Nanobody swaps against a bacterial glyoxalase-like protein

A tryptophan on a beta strand marks this site on a putative bacterial glyoxalase/bleomycin resistance protein. Around it lie hydrophobic strand residues and a glutamate, with a charged helix to one side. The binder is a nanobody that engages mainly through its CDR3 loop. All structures and binding outcomes here come from computation on predicted complexes, not from measurement.

Target: MSTSKLGEFCWNELATTNVIAAKEFYRHVLGWQYTEEAVGDMIYTLFRTSTGDKSIGGIWEIPIERHDKIPPHWMGYILVENIKDTLDKAIKHGATVKVAVTQFSDMGLFAVVVDPTGAHIAFWEAIK

Starting nanobody: QVQLVESGGGSVQAGGSLRLSCAASGNTLSKYDLGWFRQAPGKEREGVAALNTGSGNTYYADSVKGRFTVSLDNAKNTVYLQMNSLKPEDTALYYCAAAAPVPSPIYLFYDTWNYWGQGTQVTVSA

Structure prediction before any mutation:
Amino acid sequence: MSTSKLGEFCWNELATTNVIAAKEFYRHVLGWQYTEEAVGDMIYTLFRTSTGDKSIGGIWEIPIERHDKIPPHWMGYILVENIKDTLDKAIKHGATVKVAVTQFSDMGLFAVVVDPTGAHIAFWEAIK
Amino acid sequence: QVQLVESGGGSVQAGGSLRLSCAASGNTLSKYDLGWFRQAPGKEREGVAALNTGSGNTYYADSVKGRFTVSLDNAKNTVYLQMNSLKPEDTALYYCAAAAPVPSPIYLFYDTWNYWGQGTQVTVSA
């Protein structure tokens, strides 16, 4: 998240039913490397490119109980300067707010919208 | 498997307080993400408050932040929603919910949860 410019994707998150298979797929196809971190009792897998020195996204396993409600998917996070202003503009231009502005720890604010075409996207505002 | 039963709903004047309870059986709530959702007449069900029990973090919709507090009593296997400074706009059927935890918090307010109570009505008069 450290070097993205406003309006760029700053984090990319894969929700998957099989993290081991996903890691192997992207390792073979793109040469991705991984670091695993604990989030409580859960595992969150950070990924970086073969030549990159920073993680650019994460991978997490959809619990089996949620497989029928959460299909495997990618979620992008776009860096914004002011998330409330971004949401106001998004609503004016036909978006639906799926997740209202929410603080994540002391690191930032996030929200999720559905754009006018039906796609889900997250916005991120870093705490300075 | 967990079964959830809400209680504590009722009628209250604007500015009043209520505490909702959600008692669980069949499994311990500390194994789940816990959430409170509400559905007003003619509206979609919306997330109100959530607790990630692994991290202890709580999350609130902007419309209730500062007025509502979610908490878990492990000994009673019960999750609570303390609702203060109630407004007529808070009138809704309130549900508690539980689901296997996820490490990404954006999904706490998606309506993708597996276990739901039957709901308890909260009515706030002007």
């Amino acid at each position: 998240m450290s070097t993205s410019k406003l309006g760029e994707f700053c984090w990319n998150e894969l929700a998957t039913t099989n993290v081991i298979a996903a890691k192997e797929f992207y390792r073979h196809v793109l040469g991705w490397q991984y670091t695993e971190e604990a989030v409580g009792d859960m595992i969150y897998t950070l990924f970086r490119t073969s030549t990159g020195d920073k993680s650019i996204g994460g991978i997490w396993e959809i619990p089996i109980e949620r497989h029928d409600k959460i299909p495997p998917h990618w979620m992008g996070y776009i860096l914004v300067e002011n998330i409330k202003d971004t949401l106001d503009k998004a609503i004016k231009h036909g978006a639906t707010v799926k997740v209202a502005v929410t603080q994540f720890s002391d690191m930032g604010l996030f929200a999720v919208v559905v754009d006018p075409t039906g796609a889900h996207i997250a916005f991120w505002e870093a705490i300075k | 498997q967990v079964q959830l039963v809400e209680s504590g709903g009722g009628s209250v004047q604007a500015g009043g307080s209520l505490r909702l309870s959600c008692a669980a059986s069949g499994n311990t709530l500390s194994k789940y993400d816990l959430g409170w959702f509400r559905q007003a007449p003619g509206k979609e069900r919306e997330g109100v408050a959530a607790l990630n029990t692994g991290s202890g973090n709580t999350y609130y919709a902007d419309s209730v932040k500062g007025r509502f507090t979610v908490s878990l009593d492990n000994a009673k296997n019960t999750v609570y929603l303390q609702m203060n400074s109630l407004k007529p706009e808070d009138t809704a059927l309130y549900y508690c919910a539980a689901a296997a935890p996820v490490p990404s918090p954006i999904y706490l307010f998606y309506d993708t949860w597996n276990y739901w109570g039957q709901g308890t009505q909260v009515t706030v008069s002007a």

Numbering runs sequentially along each chain, with no antibody scheme. Each round swaps nanobody residues in the reference, the best design so far.

At the outset, CDR3 residues Val102, Pro103, Ser104 and Tyr107 surround the target's tryptophan, Trp60. The nanobody's Pro105, Ile106, Phe109 and Tyr110 cover neighboring strands, while its CDR1 Asp33 reaches the helix.

The first round makes the CDR3 swap I106V, and predicted binding is about unchanged. Isoleucine rests against the target's Met75, Tyr77, Phe110 and Val112. Valine, one carbon shorter, loses only Met75, which the nanobody's Tyr107 picks up, perhaps compensating. The starting design remains the reference.

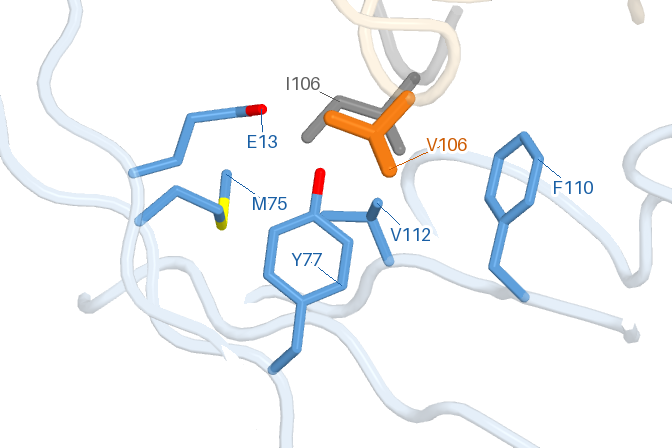
I106V beside target Met75, Tyr77, Phe110 and Val112, with the old side chain gray, the new one orange and target residues blue. Throughout, dashed lines are the polar contacts of just the one model drawn; some don't hold up in repeat predictions, and the text doesn't count them.

P103I ranks far lower. The nanobody's proline nestles among the target's Val39, Met42, Tyr44 and Trp60, whereas the isoleucine variant cannot be placed reliably. Both residues are nonpolar, so proline's compact ring or its restraint on the backbone probably matters.

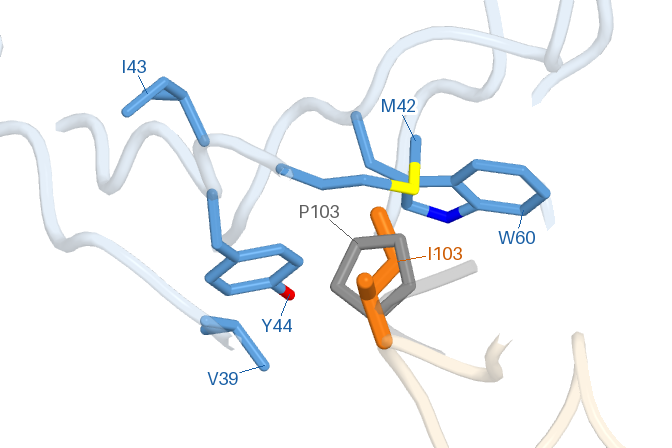
P103I with target Val39, Met42, Tyr44 and Trp60.

V102E is predicted to destabilize the complex severely. The nanobody's valine lies against the target's Trp60, Pro63 and Arg66, and with glutamate the binding geometry becomes uncertain. Despite the nearby arginine, this spot may be too enclosed and nonpolar for a carboxylate.

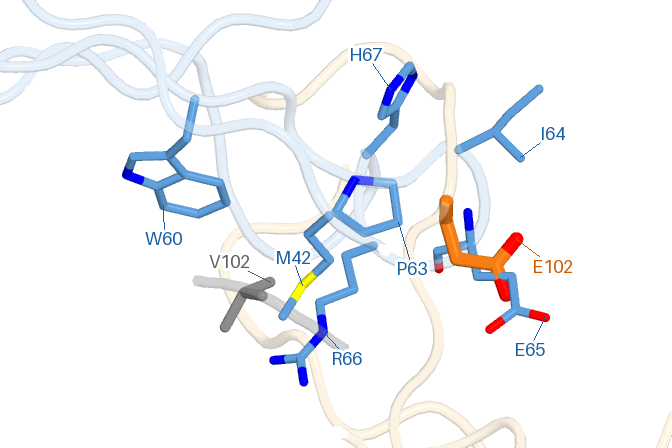
V102E overlaid on the earlier pose, near target Trp60, Pro63 and Arg66.

With S104G, computed binding goes down sharply. The nanobody's serine hydrogen-bonds to the target's Glu13 and touches Trp60. Glycine removes the hydroxyl and loosens the backbone, and either could explain why no dependable arrangement emerges.

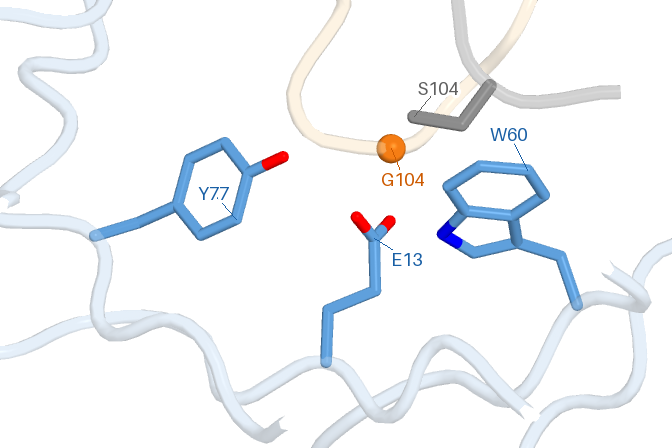
S104G with target Glu13, Trp60 and Tyr77.

P103A scores far below the reference. Its position on the target is unresolved, leaving nothing to compare with proline's contacts around target Tyr44 and Trp60. Since smaller and larger nonpolar replacements both fare badly, the ring itself seems important.

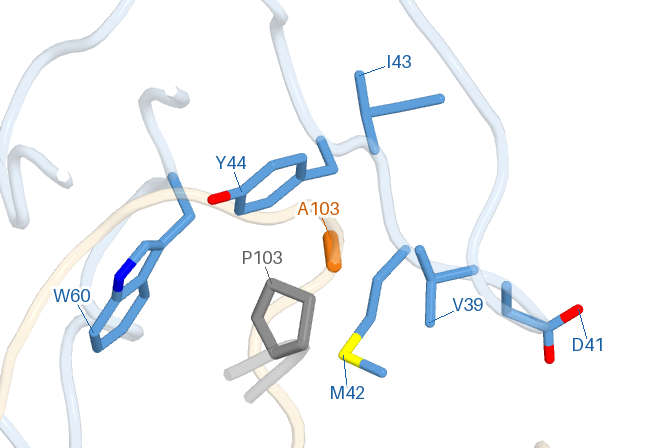
P103A overlaid on the earlier pose, near target Val39, Met42, Tyr44 and Trp60.

The pair V102Y and S104F is computed to be highly unfavorable. Aromatic rings replace small side chains that both touch the target's Trp60, and the hydroxyl that bonds to its Glu13 is gone. Crowding is plausible, but the modelled complex is unreliable and neither swap can be singled out.

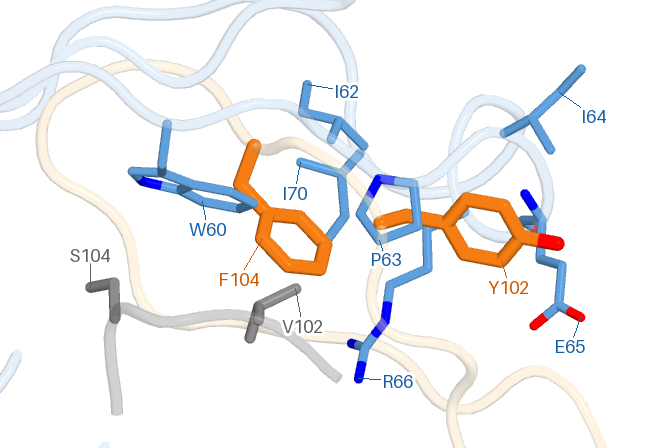
V102Y and S104F overlaid on the earlier pose, near target Trp60, Pro63 and Arg66.

A100N, in CDR3, ranks lower. Like alanine, asparagine touches the target's Pro63 and Glu65 and keeps a backbone hydrogen bond to Arg66. The contacts do not explain the drop, though a larger, polar group may sit less comfortably against the helix.

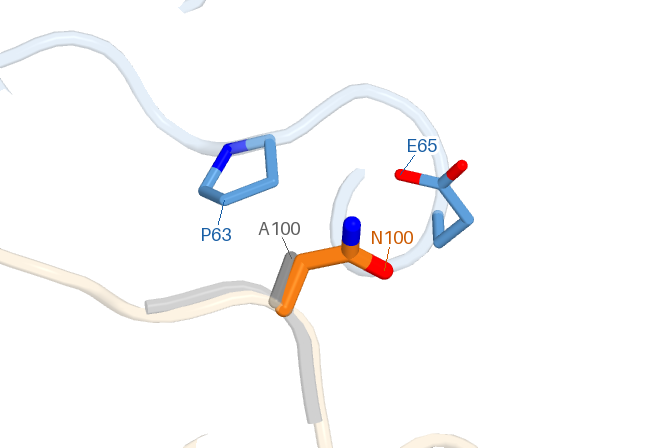
A100N with target Pro63 and Glu65.

Y110F scores level with the reference and is not kept. The nanobody's ring still meets the target's Lys98, Val99, Val112 and His120, but its hydrogen bond to His120 disappears. The hydroxyl looks dispensable, although a new salt bridge from framework Asp62 to target Lys84 could mask a small cost.

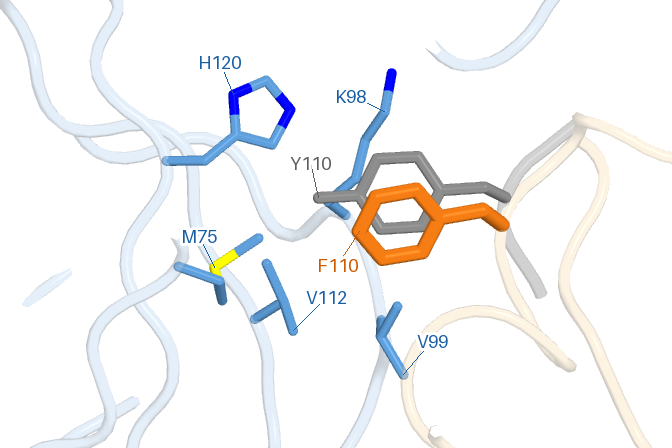
Y110F with target Lys98, Val99, Val112 and His120.

Computed binding falls steeply with D33T. The CDR1 aspartate forms a salt bridge with the target's Arg66, while the shorter-reaching, uncharged threonine holds no lasting contact. The nanobody's Thr112 also leaves target Lys69. The charge pair probably anchors this side of the interface.

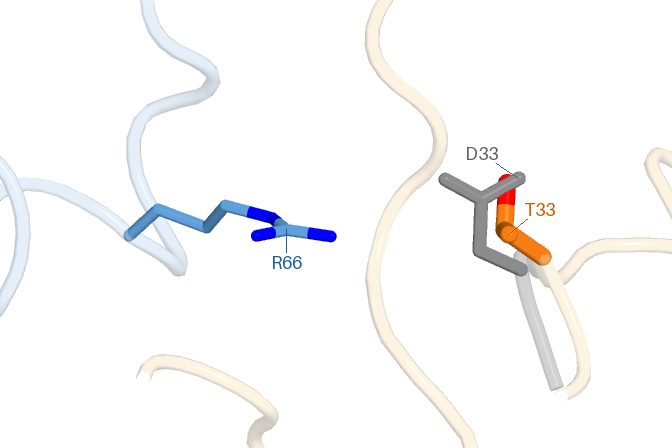
D33T with target Arg66.

D33A together with P103D ranks far lower. Alanine cannot pair with the target's Arg66, and aspartate brings charge to proline's hydrophobic seat by target Trp60. No trustworthy placement results. Both positions have already proved sensitive, so either swap might suffice.

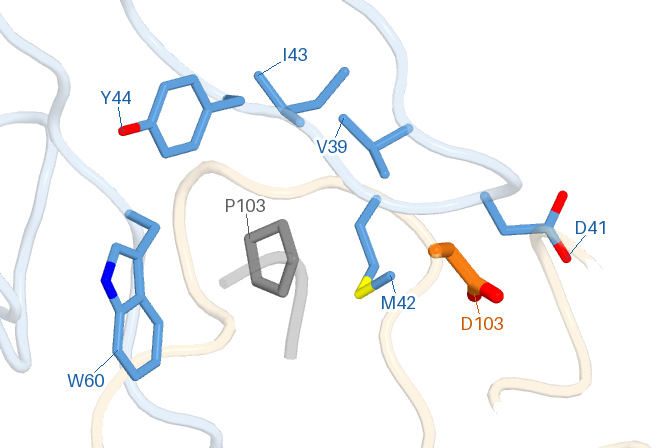
P103D overlaid on the earlier pose, near target Val39, Met42, Tyr44 and Trp60.

G54Q with S104E is predicted to be strongly destabilizing. The CDR2 glycine only grazes the target's Gly40, whereas the serine bonds to its Glu13. Repulsion between glutamates is a reasonable suspect, but the variant's docking is uncertain and the swaps are not separated.

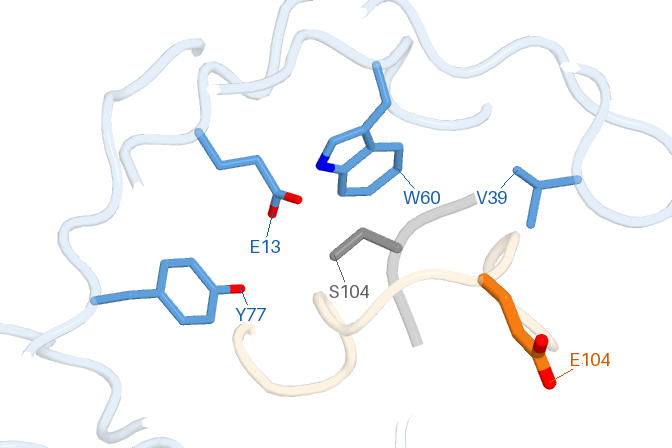
S104E with target Glu13, Trp60 and Tyr77.

Combining N52Q with I106V scores above the reference. In CDR2, asparagine just brushes the target's Met42, and the longer glutamine settles against it. The nanobody's Val106 keeps target Tyr77 and Phe110 but gives up Met75 and Val112, and the salt bridge from framework Asp62 to target Lys84 reappears. Because I106V alone was neutral, glutamine is the likelier source of the gain, alone or in combination. Both swaps enter the reference.

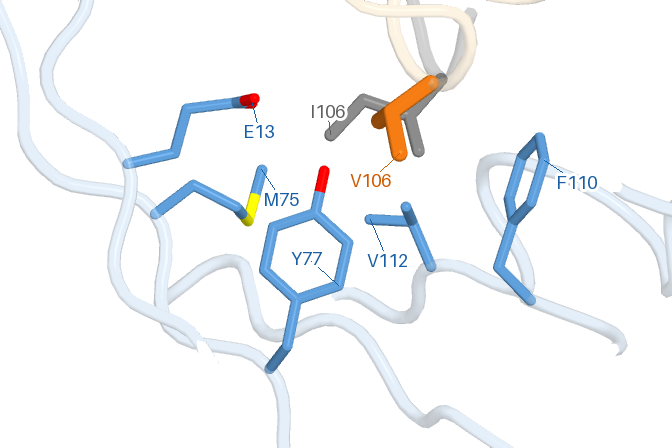
I106V with target Met75, Tyr77, Phe110 and Val112.

F109M, in CDR3, is predicted to stabilize the complex. In this reference phenylalanine touches the target's Val99 and Thr102, and methionine does the same, while the nanobody's Thr112 loses target Lys69. The contacts offer no clear reason, but a flexible chain may fit this strand better than a rigid ring. Met109 is carried forward.

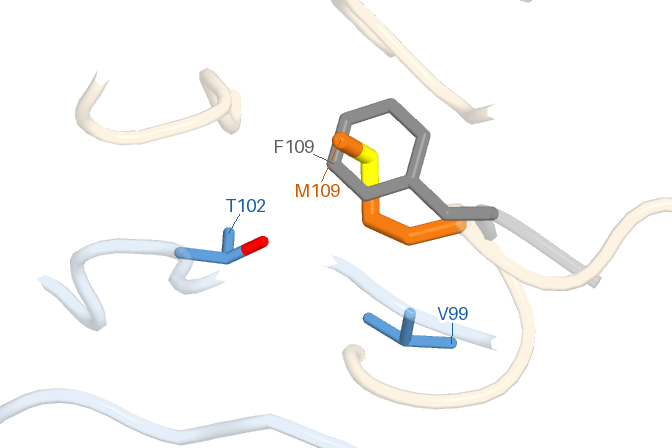
F109M with target Val99 and Thr102.

S104T ranks lower. Threonine preserves the hydrogen bond to the target's Glu13 and the contact with Trp60. The nanobody's Val106 even gains target Val112, and its Tyr107 gains target Ile70. A hydroxyl alone thus seems insufficient, and the added methyl may strain a tight fit.

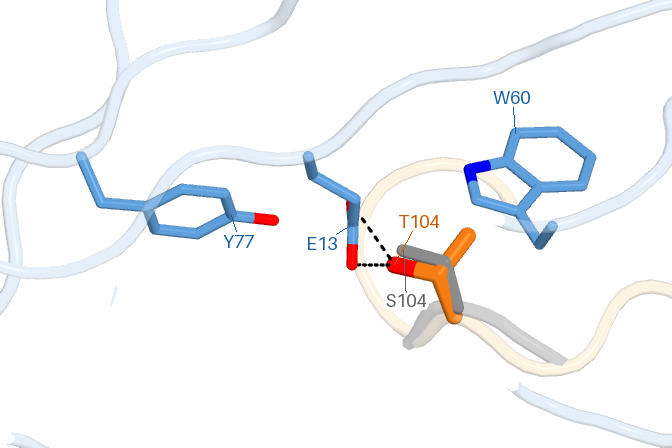
S104T with target Glu13, Trp60 and Tyr77.

Together, S104D and N114G score far below the reference. Aspartate hydrogen-bonds to the target's Tyr77 but puts negative charge beside Glu13, serine's former partner. Glycine loses asparagine's hydrogen bond to the backbone of target Glu65. Elsewhere the nanobody's Gln52 leaves target Met42, and its Thr112 bonds to target Arg66. Repulsion is a likely contributor, though either swap could carry much of the cost.

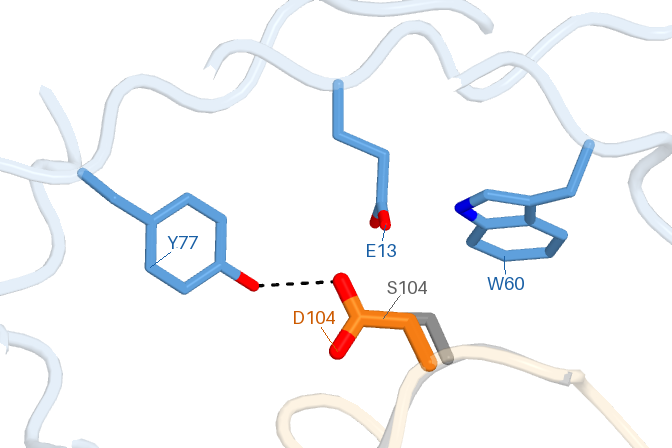
S104D with target Glu13, Trp60 and Tyr77.

Computed binding goes up with W113Y. This CDR3 tryptophan only skims the target's Arg66 and Lys69, and tyrosine skims Lys69 alone. Such light contacts do not account for the gain, which might come from how the smaller ring supports the loop. The variant becomes the reference.

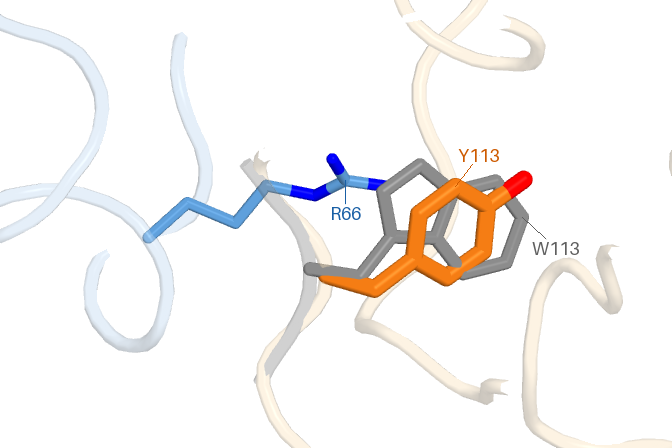
W113Y with target Arg66.

P101T makes no appreciable difference to the ranking, so proline stays. Either residue rests against the target's Met42, suggesting that this CDR3 position does not need the ring as position 103 does.

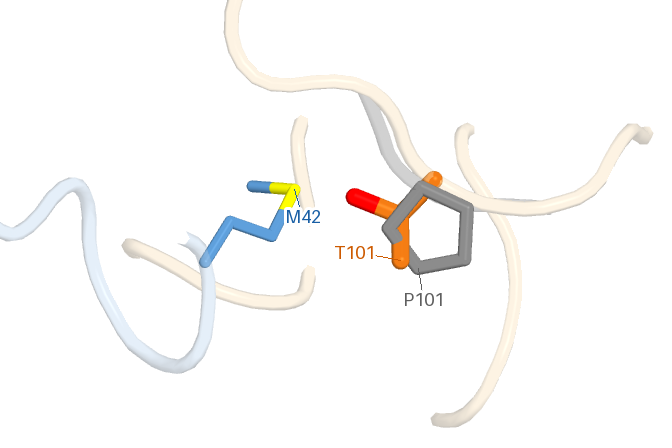
P101T with target Met42.

The best design overall carries N52Q, I106V, F109M and W113Y. It ranks far higher than the start, and its interface is predicted with confidence.

Final nanobody: QVQLVESGGGSVQAGGSLRLSCAASGNTLSKYDLGWFRQAPGKEREGVAALQTGSGNTYYADSVKGRFTVSLDNAKNTVYLQMNSLKPEDTALYYCAAAAPVPSPVYLMYDTYNYWGQGTQVTVSA

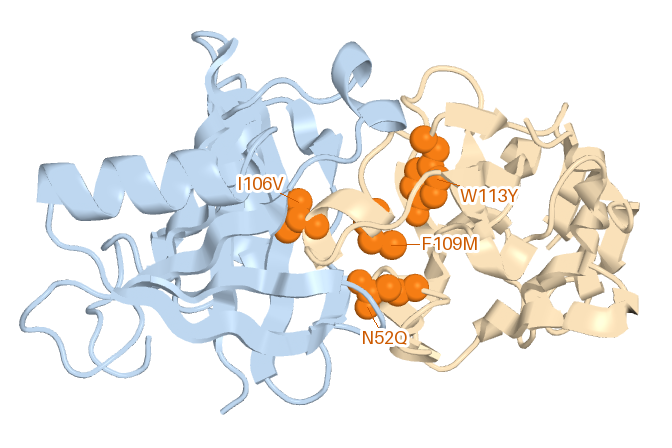
The whole final complex, with the target pale blue, the nanobody pale orange and side chains that differ from the start as orange spheres.

The predictions favor a compact, uncharged CDR3 core around the target's Trp60: valine at nanobody position 102, proline at 103 and serine at 104, donating a hydrogen bond to target Glu13. Along the helix they favor the nanobody's Asp33 paired with target Arg66, and a small alanine at 100. The nanobody's Tyr107 and Asn114 also form hydrogen bonds, but neither is tested alone.

The computed gains come from around that core: glutamine at nanobody position 52 reaching target Met42, paired here with Val106, methionine at 109 over target Val99 and Thr102, and tyrosine at 113. Isoleucine or valine suits 106, either tyrosine or phenylalanine suits 110, and 101 tolerates threonine. The models argue against removing the charge at 33, replacing Pro103, shrinking or enlarging Ser104, and adding acidic or bulky side chains beside the target's Trp60 and Glu13.